Designing a minibinder against a catshark aggregation factor-like protein

The surface covered by the starting binder centred on an exposed strand edge, flanked by loops and close to the target's N-terminal helix. The target was hemagglutinin/amebocyte aggregation factor-like isoform X1 from Scyliorhinus torazame, possibly a single domain of it, and the binder had 67 residues. All structures and effects on binding came from a model's predictions, and none was measured.

Target sequence: MPGVRVVGLFLCVLLARQGAPFDDPEKRWLIEDSIGMSYVCPRGGSISVIVSQLSNITRDRVWDFACKASFRGIINCSWSDYVNNYDEGVHFSCPSESLISGVQNMRSLTHKQRKWKFQCCGRFSVCFANCVWTQYVNRADEYFSWLVPGDFYLVGIGSSNGEVSALHQWQYRYCVMFPTVMPVI

Starting binder: MLELPDGRLYTYEEAEAIRDALRDALGDDSAYSFQFLLKLDDEGRERVAAIRVYGPADPEAIARARR

At the start, the binder's second strand lay along the target strand, with F34, F36 and L38 making backbone hydrogen bonds to target V40, S38 and G36, respectively. Binder S33 met target Y39, C41 and P42 at one end, while L38, L40 and E46 gathered around target M106 at the other.

The first mutant, R23W, was predicted to bind more tightly than the starting design. In the binder's first helix, the arginine had placed a positive charge near target R43. The tryptophan packed against target V40, P42 and R43, and the pose shifted, bringing binder L2, L4 and L22 against the target's N-terminal segment. Trading charge repulsion for a broad ring that could cover these side chains probably explained the gain. This became the best design so far.

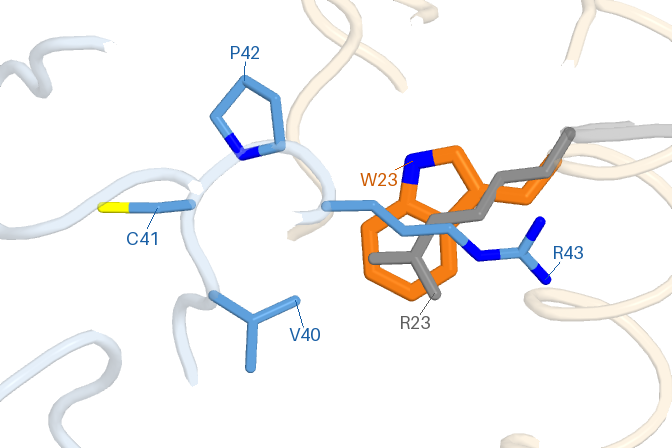
R23W beside target V40, C41, P42 and R43, with the old side chain in gray, the new one in orange and target residues in blue. Throughout, dashed lines are the polar contacts of just the one model drawn; the text follows the consensus of the predictions, so the two can differ.

With L38F, in the binder's second strand, predicted binding was weaker. The phenylalanine kept the leucine's backbone pairing with target G36 and its packing on G36, M37, Q104 and M106, and added contacts with I35 and S38. Elsewhere, however, binder L2 and A25 lost their hold on target A16 and V13, and Y12 lost its hydrogen bond to target Q104. The bulkier ring may have disturbed how the rest of the binder sat. The leucine stayed.

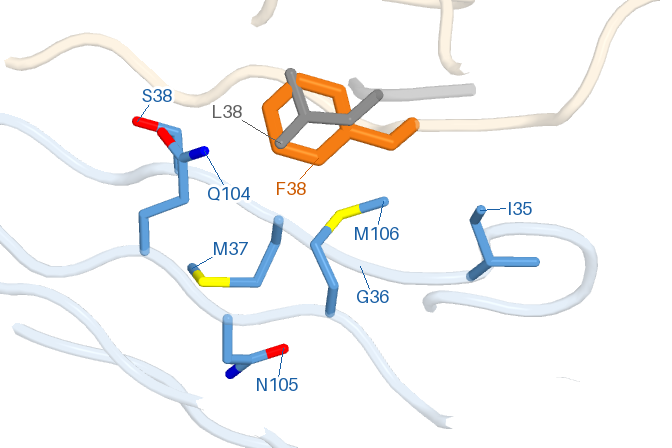
L38F among target I35, G36, M37, S38, Q104 and M106.

R67K, at the binder's C-terminus, ranked about the same as the best design so far. Both residues packed on target Y143, although only the arginine made a backbone hydrogen bond to it. That bond appeared to matter little, and the mutation was not kept.

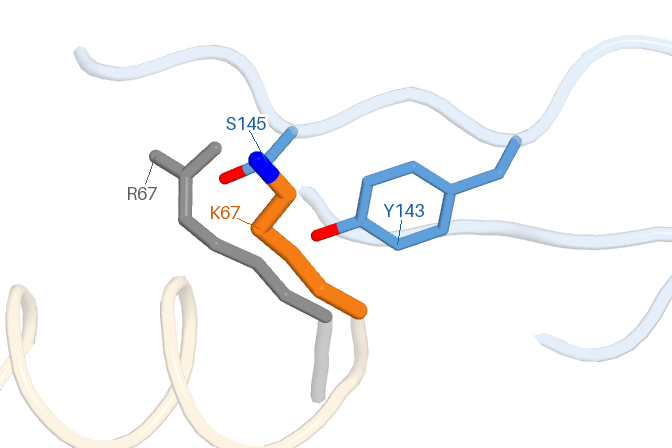
R67K near target Y143 and S145.

The mutant Y32V+Q35N+L37E+K39E was expected to be a stronger binder. In the second strand, N35 kept the glutamine's packing and hydrogen bond to the backbone of target L30, and added a bond to the backbone of S38. E37 gave up the leucine's packing on target M37, while positions 32 and 39 only grazed the target before and after. The pose shifted, and binder L38 gained packing on target S38. The shorter amide may have suited the strand edge, but no mutation was tested alone. All four were carried forward.

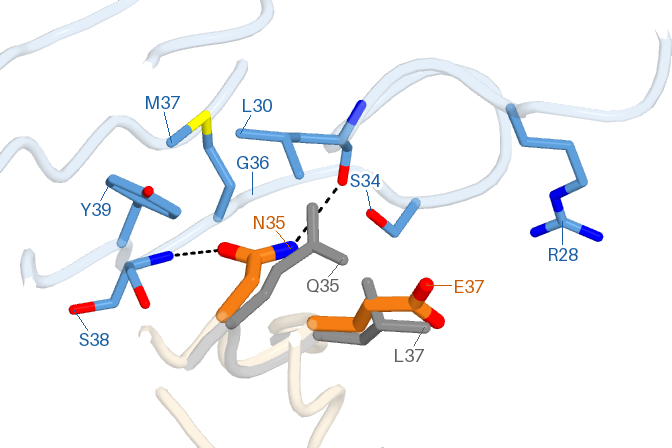
Q35N and L37E with target L30, S34, G36, M37 and S38.

D28P left predicted binding essentially unchanged. The aspartate, in a binder loop, had formed a salt bridge with target R43, whereas the proline made no lasting contact. Either the bridge was worth little, as is common for exposed charge pairs, or the accompanying shift in pose made up for it. D28 was retained.

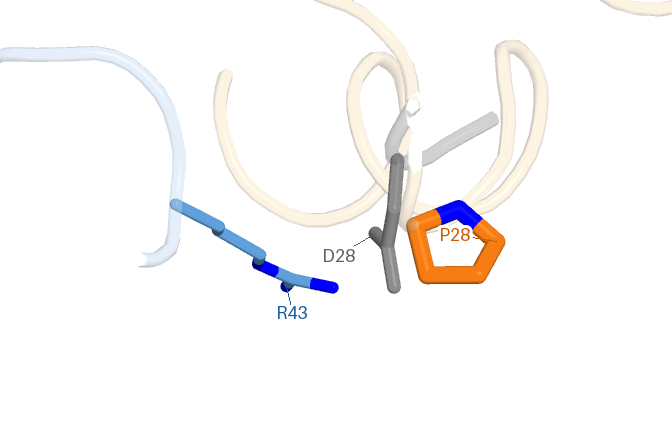
D28P next to target R43.

P59L, in the binder's second helix, was predicted to bind about as well as the best design so far. The proline had no stable contact, and the leucine reached target V49. This extra hydrophobic packing brought no evident benefit and was not adopted.

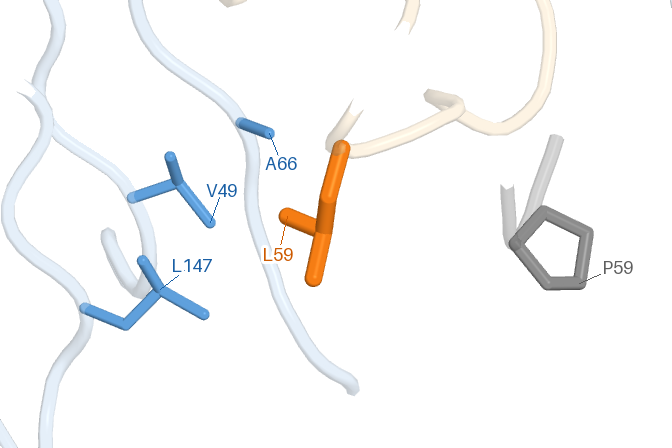
P59L near target V49, A66 and L147, with the old binder laid onto the new pose.

P5D+Y12M ranked better. Loop position 5 made no lasting target contact as either residue. In the first helix, M12 only brushed target S38 and Q104, where the tyrosine had hydrogen-bonded to Q104. Binder E37 gained packing on target S34, but E46 lost its salt bridge to target K115. These contacts did not explain the improvement, and neither mutation could be credited alone. The pair became part of the best design so far.

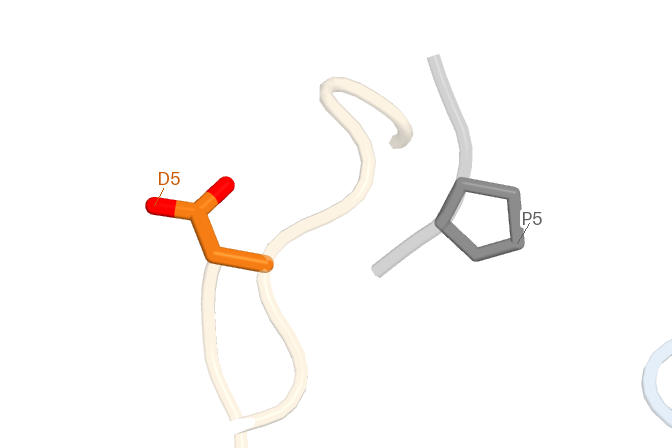
P5D, with the old binder laid onto the new pose and no target residue close enough to be drawn.

On this new background, P59L made no appreciable difference to predicted binding. The proline had been just touching target V49, and the leucine packed on A66 in a shifted pose. Binder L2 exchanged target V13 for L15, and L26 lost target L14. With a different partner but the same outcome, the leucine seemed to have no well-defined site, and the proline stayed.

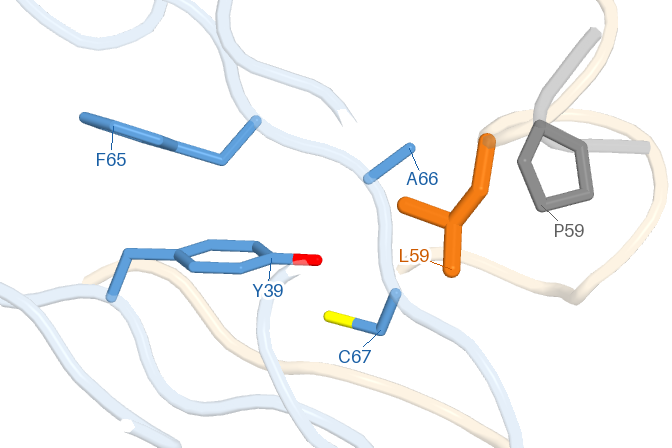
P59L near target Y39, F65, A66 and C67, with the old binder laid onto the new pose.

L2Y+F36Y+P56K+P59Y was predicted to bind more weakly. Binder L2 had packed on V13, L14 and R17 of the target helix, and the tyrosine held none of them. Y36 preserved the pairing and packing with target S38, while K56 and Y59 lost the prolines' faint contacts. As the pose shifted, binder L26 left target L14 and N35 left target L30. Lost packing on the helix was a plausible cause, though it was not isolated. The set was dropped.

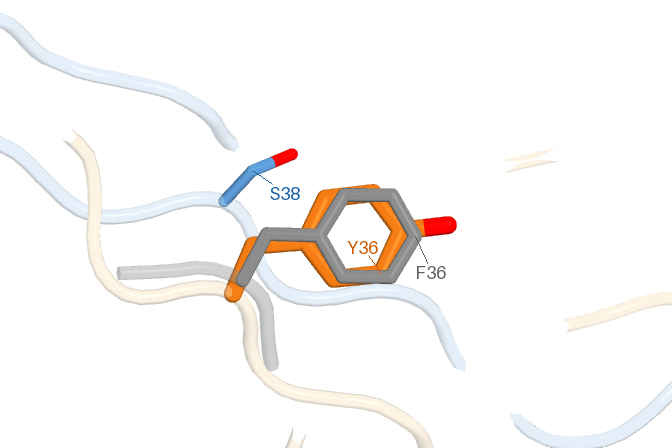
F36Y against target S38.

For A31E, predicted binding held level. Alanine and glutamate alike barely reached target P42 from this binder loop, so the added charge apparently found no partner. The design remained as it was.

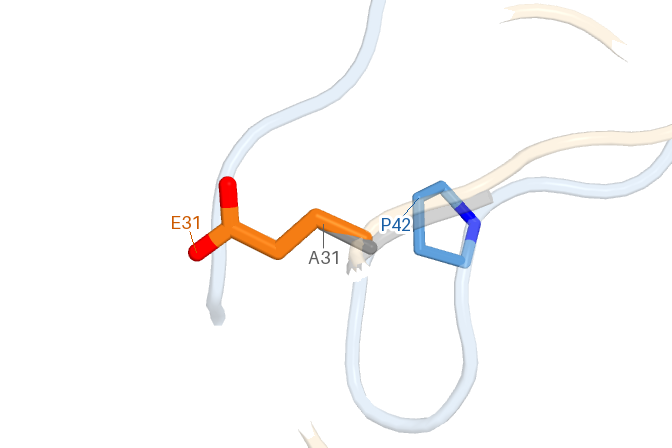
A31E beside target P42.

The double mutant W23L+L38N was predicted to bind far worse. L23 kept only target V40, losing the tryptophan's contacts with P42 and R43. N38 packed only on target I35, without the leucine's backbone pairing to G36 or its packing around M37 and M106, and the binder took a different pose. A smaller side chain at one end and a polar one at the other probably loosened both ends of the interface, in unknown proportions. Neither was kept.

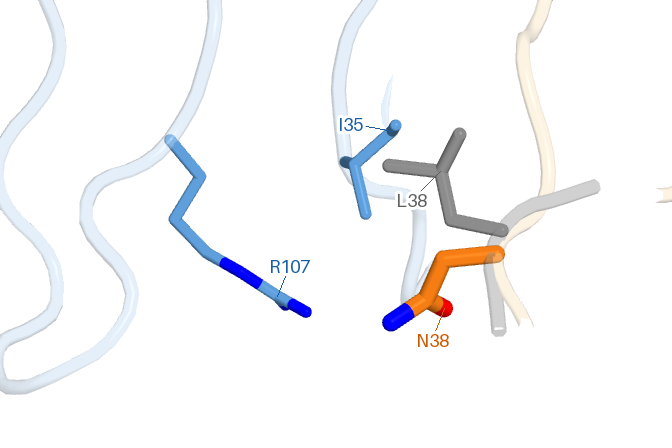
L38N near target I35 and R107, with the old binder laid onto the new pose.

D28P, made on the current best design, ranked neither better nor worse. The proline gave up both the salt bridge and the packing with target R43, with no notable change elsewhere. This supported the idea that the charge pair was dispensable, but with nothing gained, D28 stayed.

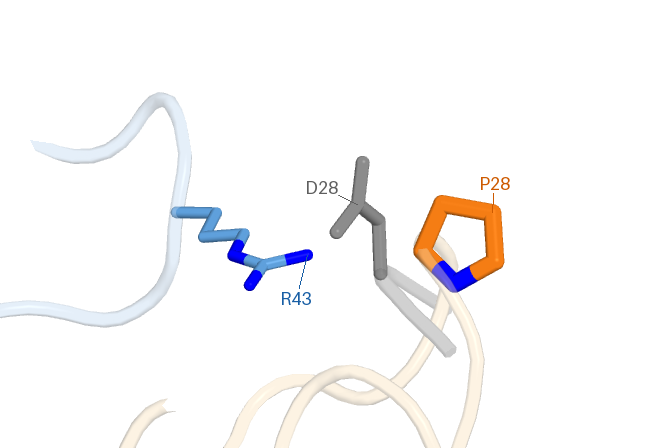
D28P and target R43.

Predicted binding was weaker for N35P+E37A. P35 still packed on target Y39 but lost the asparagine's packing and hydrogen bond with L30, and A37 only skimmed S34, where the glutamate had packed. The pose shifted, and binder L2, W23 and L26 lost contacts with target V13, R43 and L14, respectively. Proline cannot donate a hydrogen bond and fits poorly within strands, which made it a likely contributor, though the alanine could have shared the cost. Both were discarded.

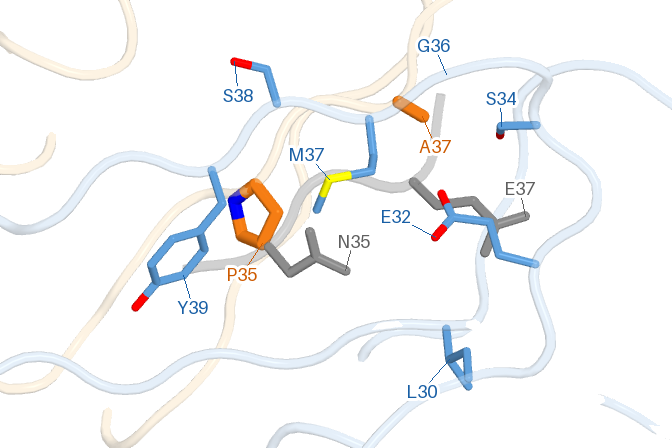
N35P and E37A with target L30, S34, G36, S38 and Y39.

F34Y+V53L was expected to be a weaker binder. Y34 kept the backbone pairing with target V40 and added packing on it. In the third strand, L53 lost the valine's contact with target F10, and in the shifted pose binder L2 and L26 came away from target V13 and L14. Poorer seating of the target helix may have outweighed the new contact. The mutant was set aside.

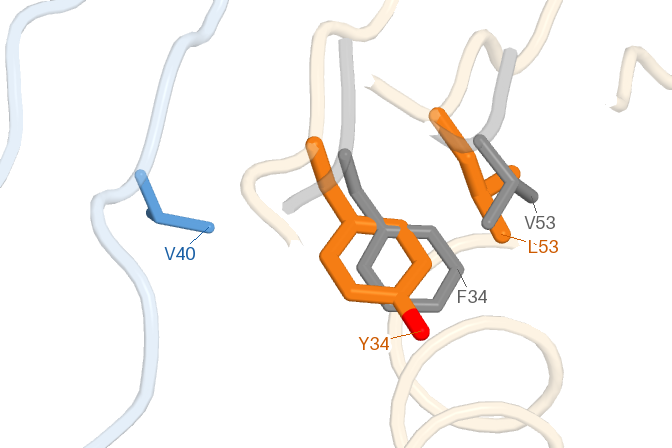
F34Y against target V40, with the old binder laid onto the new pose.

D28L+P59H ranked worse. L28 lost the aspartate's contacts with target R43, and H59 grazed target Y39 in place of V49. The pose moved, and binder L26 lost target L14. Since D28P had removed the same salt bridge without a penalty, that loss alone was an unlikely explanation, and the cause remained unclear. Neither mutation was taken up.

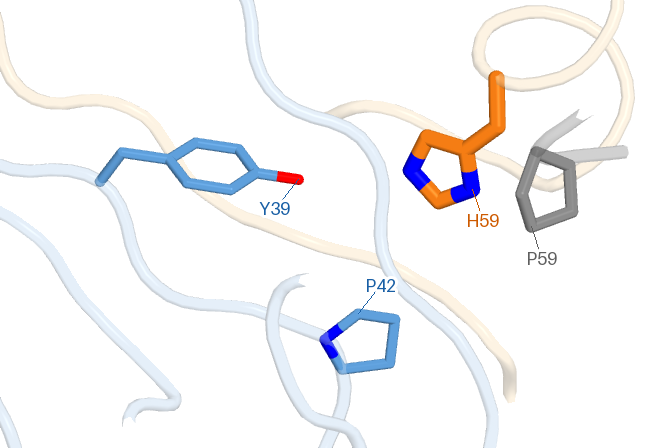
P59H near target Y39 and P42, with the old binder laid onto the new pose.

The best design overall carried P5D+Y12M+R23W+Y32V+Q35N+L37E+K39E. It ranked far better than the start, and its interface was predicted with confidence.

Final binder: MLELDDGRLYTMEEAEAIRDALWDALGDDSAVSFNFELELDDEGRERVAAIRVYGPADPEAIARARR

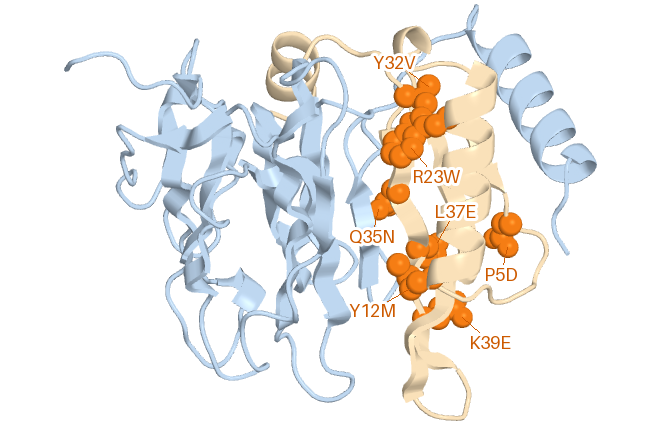
The final complex, with the target in pale blue, the binder in pale orange and side chains that differ from the start as orange spheres.

For this target, the predictions favored a binder strand paired through positions 34, 36 and 38 with target V40, S38 and G36. At one end they favored a large aromatic side chain at binder position 23, covering target V40, P42 and R43, the only gain traced to a single mutation. At the other they favored leucine over phenylalanine at 38, packed around target M37, Q104 and M106, with binder L40 and E46 alongside. The best design also had a small amide at 35, bonded to the backbone of target L30, and aliphatic side chains at 2, 4, 22, 26 and 53 against the target helix. Several mutants predicted to bind worse lost part of that helix packing, although some neutral ones did too.

The predictions argued against a positive charge facing target R43 and extra bulk at binder position 38. On the evidence of combined mutations, they also disfavored shrinking 23 while making 38 polar, placing proline in the pairing strand, and enlarging 2 or 53. Single changes at binder positions 28, 31, 59 and 67 made little predicted difference.